Stepwise changes to a nanobody against a Companilactobacillus flavodoxin-like domain-containing protein

Target sequence: MGLYLWEEKHMKSIVIYFSESGNTKKAAQFIAQETHSDIDELKPIKPYPDNYDQLVERSGDEIDNNIHPEIDKNLNFSDYNVIYLGYPTWYHRTPMIIDSFFDTYDLSSKTIIPFTTTYSSEFDESKPFIEKIASTKNVTLSPGFRANSNTEIKKYLAK

Starting binder, a 118-residue nanobody (VHH): EVQLVESGGGLVQPGGSLTLSCAASGSTSRIYLMAWYRQAPGKKRELVAGITRGGRTDYADSVKGRFTISRDNAKNSVYLQMNSLRAEDTAVYYCAVEYLDDYGRDHWGQGTLVTVSS

Structure prediction before any mutation:
Amino acid sequence: MGLYLWEEKHMKSIVIYFSESGNTKKAAQFIAQETHSDIDELKPIKPYPDNYDQLVERSGDEIDNNIHPEIDKNLNFSDYNVIYLGYPTWYHRTPMIIDSFFDTYDLSSKTIIPFTTTYSSEFDESKPFIEKIASTKNVTLSPGFRANSNTEIKKYLAK
Amino acid sequence: EVQLVESGGGLVQPGGSLTLSCAASGSTSRIYLMAWYRQAPGKKRELVAGITRGGRTDYADSVKGRFTISRDNAKNSVYLQMNSLRAEDTAVYYCAVEYLDDYGRDHWGQGTLVTVSS
Repeated sequence: MGLYLWEEKHMKSIVIYFSESGNTKKAAQFIAQETHSDIDELKPIKPYPDNYDQLVERSGDEIDNNIHPEIDKNLNFSDYNVIYLGYPTWYHRTPMIIDSFFDTYDLSSKTIIPFTTTYSSEFDESKPFIEKIASTKNVTLSPGFRANSNTEIKKYLAK
Repeated sequence: EVQLVESGGGLVQPGGSLTLSCAASGSTSRIYLMAWYRQAPGKKRELVAGITRGGRTDYADSVKGRFTISRDNAKNSVYLQMNSLRAEDTAVYYCAVEYLDDYGRDHWGQGTLVTVSS
């Protein structure tokens, strides 16, 4: 009975995700459910094309020319200490819109928990890229994880 | 459909060099990222090096300074120059065409064996 009434520090959390195939969206929704987090989608102002070949061309161009696609600055993180940051693995790295997220928002003192969806690759393939982005910011980067299944998500969250 | 053919594998002594080649054919108009992976016996397949159509490269830490990836976009071919070879470089080397990984459209060659032995 007393354990249910004890005071503890509660971290307010939000899941922010970028998704084009829908795989990262599914993972983000499950994480938000399991963690009782708020959830919102990271979108570029200029939507990515639906056509796969055009998506490949645009995403490749962004990487080659170091283009950080413009995003809307309509989110407020003042009530959140923890951000689950979700992205698909593209070209063995983070999509360039993840750079745009860190460019656009001041995330100082936040804890960032990255998660990625893939077909077959591991979190380790995108890990150096999220680490590099975070290293230039005043954030705490927690260990990230691959979120290809509810089992993988639950395994991470049980730690 | 893309088809990938690797060549250039073989037996080499420690400290030696090899050049691997991979040619892509078929539906090649949208090949953006070409890569080399390797799989040693009893180990998982691991990325060795990748190169974008624009020439950006990435290397596994274990091969930096010894291996060089290059590509010829007109021939849709990728090359891996392997210098200062070590026994731990022994593996089957696979050429891959990499796309947006989470869509599951990456494509792989059949592999070429590199053996580094005295």

The site has two parts. A helical stretch of the target, Y52 to D64, presents acidic side chains beside the nonpolar L55, V56 and I63. Next to it are the target segments around S21, T89 to H92, and Y119. At the start, the binder's CDR1 and CDR2 lie along the helix, while CDR3 reaches from target Y52 into the loops.

Structures and effects on binding alike come from computer prediction, so they are informed guesses and not measurements. Numbering is sequential along each chain and follows no antibody scheme. Each mutant is made from the running best, initially the starting binder.

1. D101L in the binder is expected to lower affinity for the target sharply. In CDR3, D101 hydrogen bonds to target S121 and the Y119 backbone, and its main chain pairs with those of target T89 and Y119. The mutant cannot be placed reliably. Leucine has no polar side-chain atoms, so the likely cost is the carboxylate's hydrogen bonding. D101 stays.

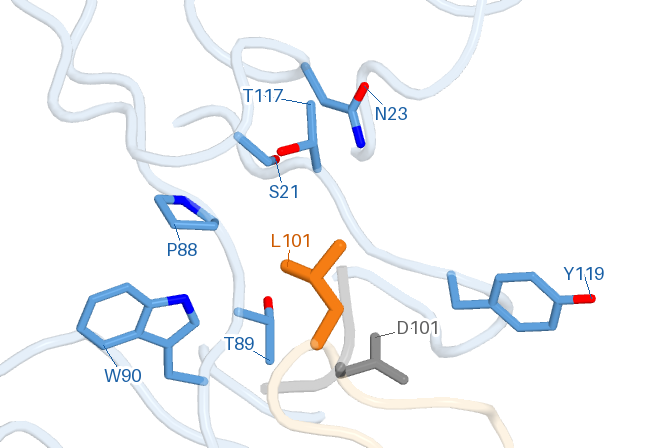
D101L near target T89, Y119 and S121, with the old side chain gray, the new one orange and target residues blue. Dashes in these pictures mark polar contacts in a single prediction; the text counts only contacts that most of the models share.

2. Versus the running best, the L33A/R105A mutant is predicted to be the weaker binder. L33 in CDR1 rests against target Y91, and R105 in CDR3 against target Y52. Alanine is probably too short to cover either ring, but the mutant's placement is uncertain and the loss could come from either change. Neither is kept.

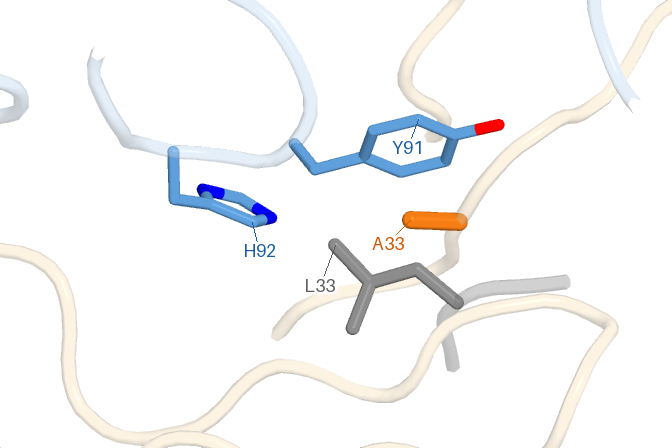
L33A beside target Y91 and H92.

3. Introduced into this binder, Y32F is a predicted improvement for binding. Y32 in CDR1 hydrogen bonds to target D64 and the G60 backbone. Phenylalanine gives up those bonds, still lies against target G60, D64 and Y91, and adds I63. Elsewhere, binder Y37 stops packing against target H92. The ring's fit seems to matter more here than the hydroxyl, which must shed water to be buried. Y32F joins the running best.

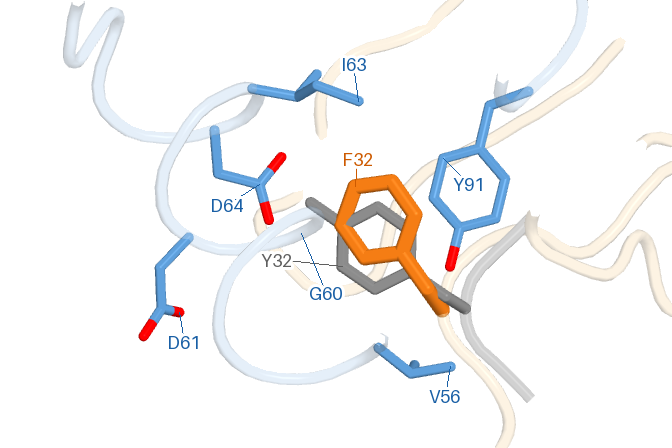
Y32F among target G60, I63, D64 and Y91.

4. With R56Y in the binder, predicted affinity falls steeply. R56 in CDR2 donates hydrogen bonds to the backbone of target I63 and D64, at the end of the helix. Exposed carbonyls there suit a long, positively charged donor, a role tyrosine presumably fills poorly. No dependable complex emerges, and R56 stays.

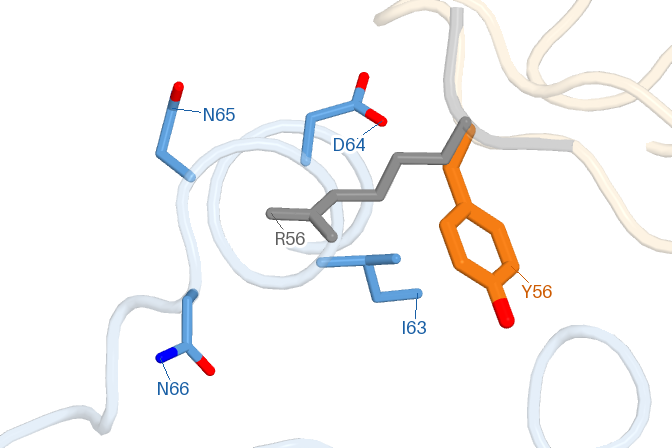
R56Y, laid onto the earlier design's pose, near target I63, D64 and N65.

5. D102L in the binder is expected to leave affinity about intact. D102 in CDR3 hydrogen bonds to target S21 and N23 in the starting design, but in the running best it only grazes target T89, T118 and Y119. Leucine settles against target S21 instead. With the aspartate so loosely engaged, there may be little to lose. The change is not carried forward.

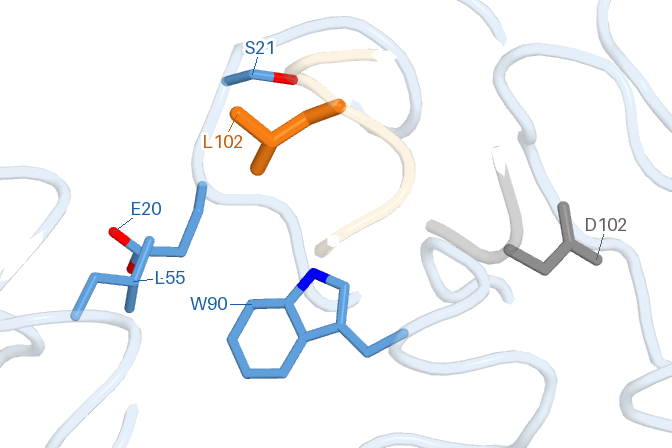
D102L, with the old binder laid onto the new pose, near target E20, S21, L55 and W90.

6. Against the running best, L100H is predicted to give a much weaker binder. L100 in CDR3 sits in a hydrophobic pocket lined by target Y52, L55, W90 and Y91. The mutant has no well-defined binding position. Histidine's polar ring is probably costly to bury among these side chains, and L100 is retained.

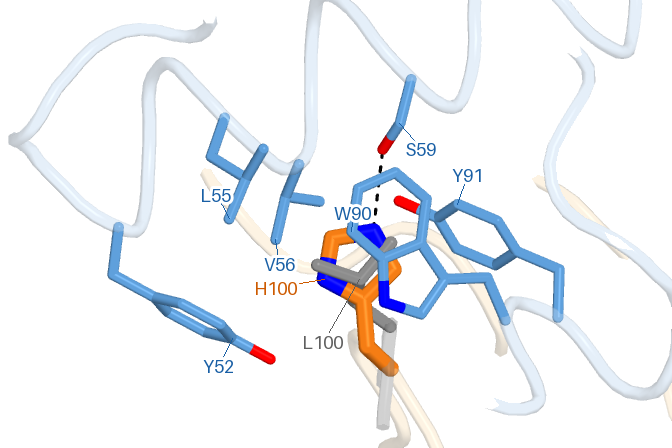
L100H among target Y52, L55, V56, W90 and Y91.

7. F32D/L33I is a large predicted setback for binding. Binder F32 covers target G60, I63, D64 and Y91, and binder L33 also touches that tyrosine. The new contacts cannot be read with confidence. Aspartate removes the ring and brings a negative charge near target D64, a plausible cause, although this mutant does not separate the two changes. The pair is dropped.

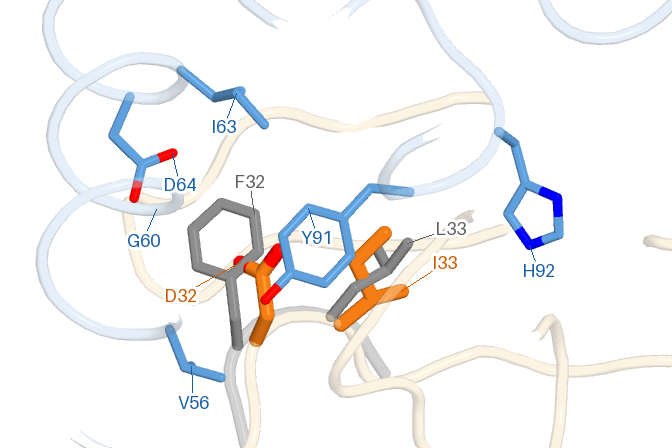
F32D/L33I, laid onto the earlier design's pose, near target G60, I63, D64 and Y91.

8. When R56Q/L100W goes into the binder, computed affinity drops a long way. Glutamine is shorter than arginine and uncharged, so it may miss the backbone of target I63 and D64. Tryptophan may overfill the leucine's pocket between target L55 and W90. Either could explain the loss, and there is no trustworthy structure to decide between them. The running best stands.

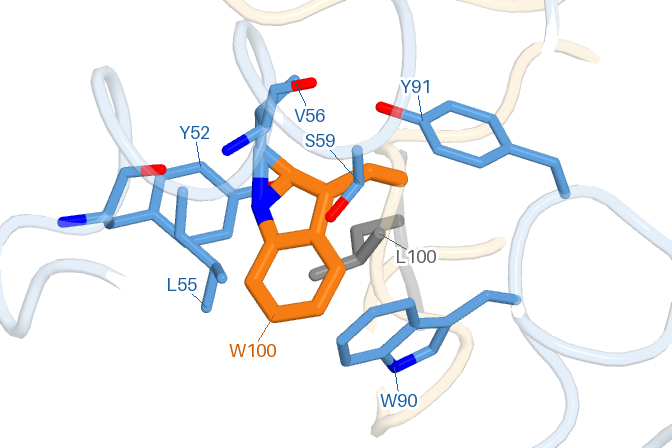
L100W among target Y52, L55, W90 and Y91.

9. T52R/G54Y in the binder is expected to lower affinity greatly. Both CDR2 residues hydrogen bond to target D64, T52 through its side chain and G54 through its backbone. The mutant finds no convincing fit. Two bulky replacements could crowd that aspartate, and losing glycine could reshape the turn. Neither change is kept.

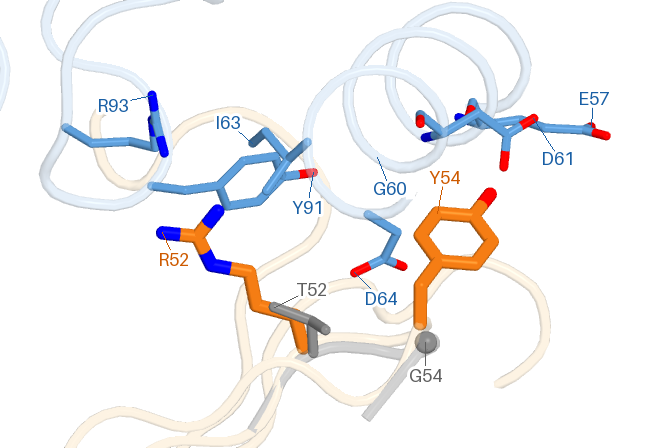
T52R/G54Y, laid onto the earlier design's pose, near target G60, D61 and D64.

10. Versus the running best, the R53A mutant is modelled as a far weaker binder. R53 in CDR2 only brushes target V56, E57, G60, D61 and D64, and the mutant's placement is unresolved, so direct contacts do not explain a loss this large. Longer-range attraction between arginine and the acidic helix is one possibility. R53 stays.

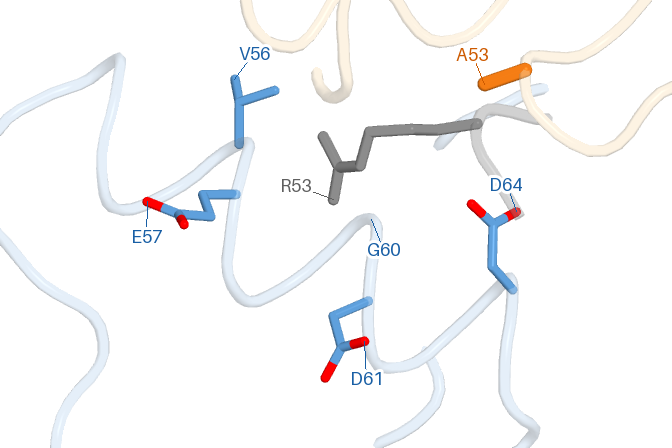
R53A facing target E57, D61 and D64.

11. Introduced together, L33I/R105K is a computed improvement for binding. I33 keeps the contact with target Y91. R105 has no stable partner by this stage, whereas K105 lies against target Y119. Hydrogen bonds appear from binder S29 to target D53 and from binder D102 to target N23 and T117, while the one from binder E98 to target H92 goes. The gain cannot be assigned to one change, and both are carried forward. Tolerance of I33 here points to F32D as the likelier problem in mutant 7.

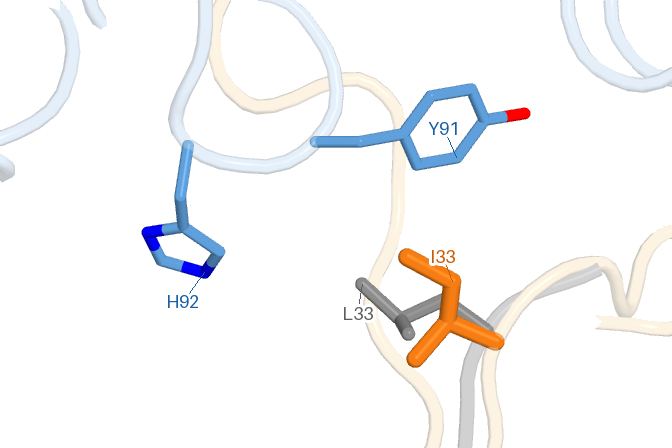
L33I beside target Y91 and H92.

12. With R30S/Y99V in the binder, predicted affinity rises. In CDR1, R30 forms a salt bridge with target D53. S30 instead hydrogen bonds to that residue's backbone and tucks against target D53 and V56. Binder position 99 only skims target Y52 and Y91, before and after. Binder E98 regains its bond to target H92, while binder D106 loses its own and binder D101 loses its main-chain bond to target T89. A small residue at 30 may fit the helix more closely, though valine's share is unknown. Both changes are kept.

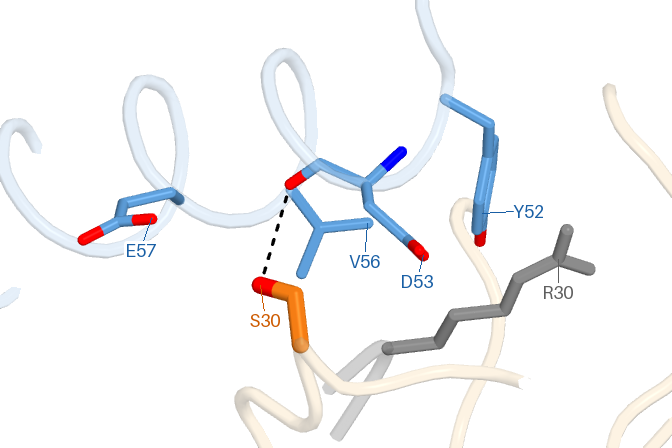
R30S near target Y52, D53, V56 and E57.

13. L100I in the binder is expected to leave affinity essentially unchanged. Isoleucine touches the same target residues as leucine (Y52, L55, V56, W90 and Y91) and keeps the hydrogen bond from its backbone to target Y52. Binder D102 also picks up contact with target S21. The pocket appears to accept either aliphatic shape at this size. The running best keeps L100.

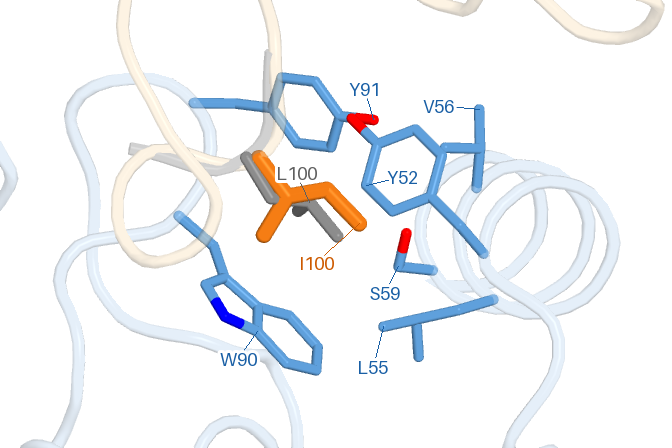
L100I among target Y52, L55, V56, W90 and Y91.

14. Compared with the running best, R53Y/D101V is predicted to bind far more weakly. Binder R53 now makes a salt bridge with target D61 and a hydrogen bond to the E57 backbone. Binder D101 bonds to target S121 and the backbones of Y91 and Y119. The mutant lacks both charges and yields no credible complex. This agrees with mutants 1 and 10, so both changes may contribute, and both are dropped.

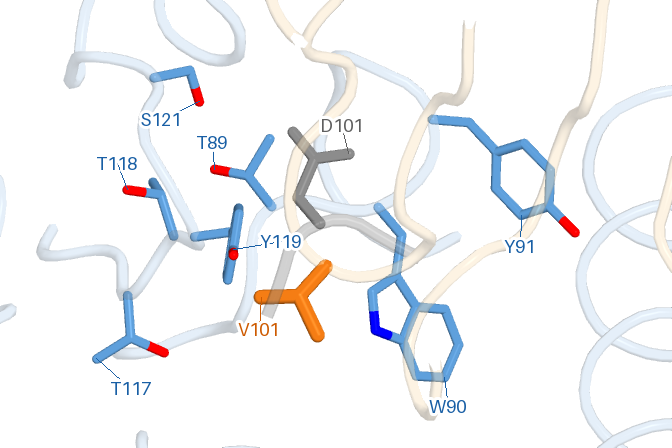
D101V near target T89, Y91, Y119 and S121.

15. In this binder, Y103I/K105W is a major predicted setback. Y103 in CDR3 spans target E20, S21, Y52 and L55 and hydrogen bonds to the S21 backbone, while binder K105 leans on target Y119. Isoleucine lacks tyrosine's reach and hydroxyl, and tryptophan may be too bulky for lysine's place. The mutant's geometry is too uncertain to test either idea. The running best is unchanged.

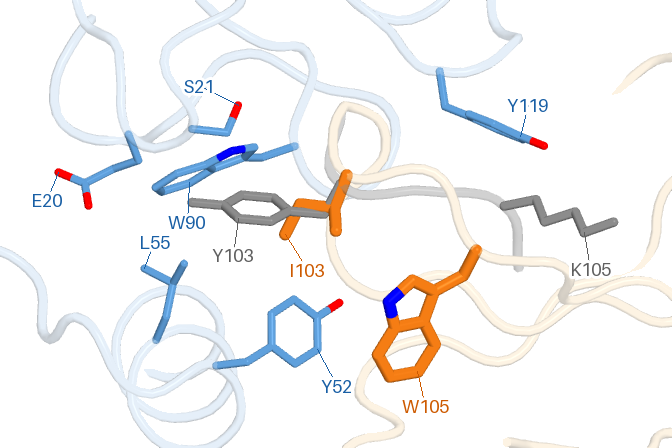
Y103I/K105W near target E20, S21, Y52, L55 and Y119.

16. When F32Y/E98M goes into the binder, computed affinity roughly holds. Y32 recovers its hydrogen bond to target D64 and touches E57, but leaves target I63 and Y91. In CDR3, M98 rests on target H92 where glutamate made a hydrogen bond. Binder V99 and D101 gain main-chain bonds to target Y91 and T89, respectively, while binder S30 loses its hold on target D53 and V56. Gains at the loops may offset losses around CDR1. Neither change is kept.

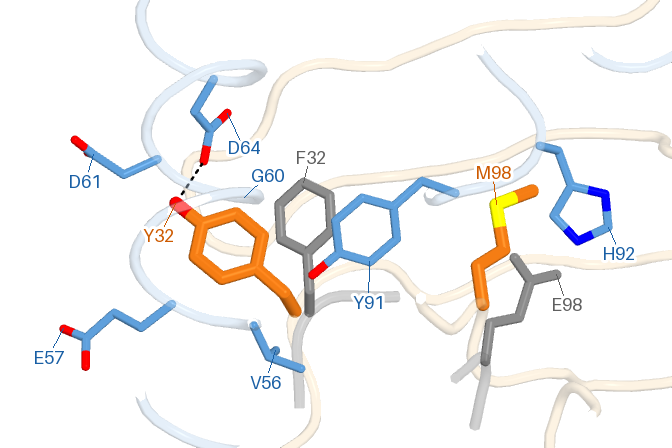
F32Y/E98M near target E57, G60, D64, Y91 and H92.

17. F32H/L100R in the binder is expected to lower affinity severely. Binder F32 and L100 make largely nonpolar contacts, and both touch target Y91. Histidine makes the first position more polar, and arginine brings a charge to the pocket at target L55 and W90. No reliable arrangement is found. A poor match to hydrophobic surface is the likely reason, with each change's share unknown. Both are discarded.

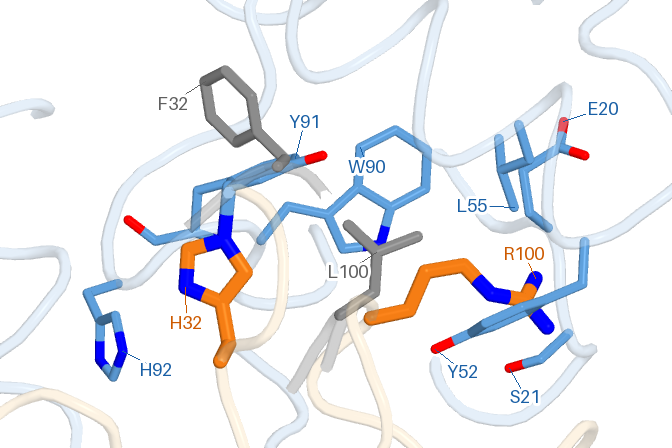
F32H/L100R with target E20, Y52, L55, W90 and Y91.

18. Versus the running best, the E98I mutant is predicted to be the stronger binder. It trades a hydrogen bond to target H92 for packing against both Y91 and H92. As in mutant 16, binder V99 and D101 gain main-chain bonds to target Y91 and T89, which suggests that a nonpolar residue at 98 helps CDR3 settle against this loop. Binder S30 shifts its bond from the backbone of target D53 to the side chain. Hydrogen bonds from binder R53 to target E57 and from binder L100 to target Y52 are lost. E98I is kept.

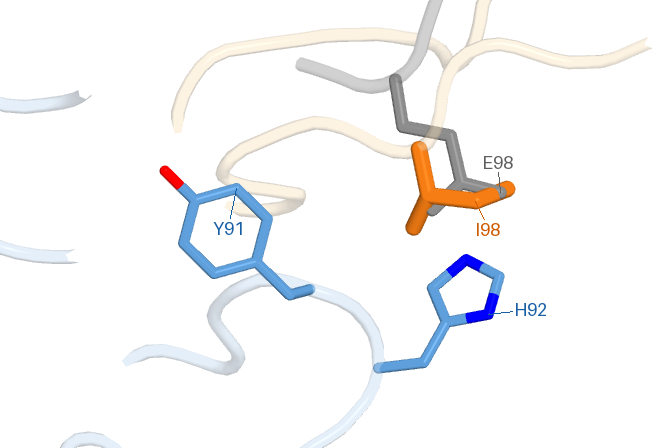
E98I beside target Y91 and H92.

The overall best design is mutant 18, which carries R30S/Y32F/L33I/E98I/Y99V/R105K. It is predicted to bind far better than the starting nanobody, and its interface is modelled with confidence.

Final sequence: EVQLVESGGGLVQPGGSLTLSCAASGSTSSIFIMAWYRQAPGKKRELVAGITRGGRTDYADSVKGRFTISRDNAKNSVYLQMNSLRAEDTAVYYCAVIVLDDYGKDHWGQGTLVTVSS

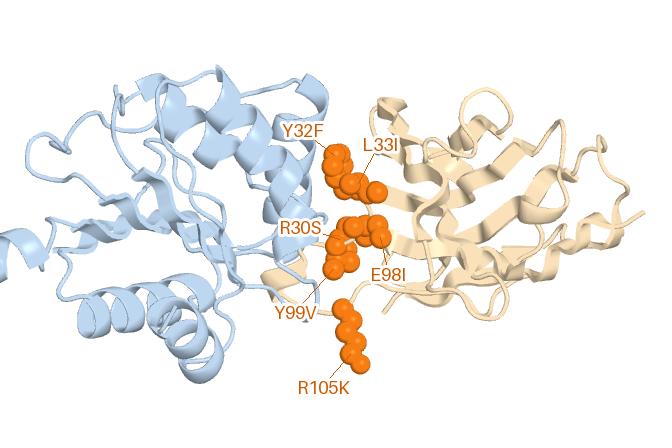
The whole final complex, with the target pale blue, the binder pale orange and side chains that differ from the start as orange spheres.

Against this target, the predictions favor nonpolar side chains gathered around target Y91. In the binder these are phenylalanine at 32, isoleucine at 33 and 98, and leucine or isoleucine at 100, filling the pocket that target Y91 forms with Y52, L55, V56 and W90. At binder positions 32 and 98, exchanging side-chain hydrogen bonds for packing improves predicted binding.

Around that core, they favor polar anchors. Binder D101 bonds to target S121 and the nearby backbone, binder R53 faces the acidic helix at target D61, and binder R56 meets the helix end at target I63. Each is costly to replace on its own, whereas binder D102 tolerates leucine at a stage when it is loosely engaged. Support for binder S30, I33, T52, G54, V99, Y103 and K105 is less direct, since it comes only from paired changes.

The predictions argue against removing the charges at binder 53, 56 and 101, and against a polar residue at 100. On the evidence of pairs, they also disfavor a charged or oversized side chain at 100, aspartate or histidine at 32, and added bulk where CDR2 closes around target D64.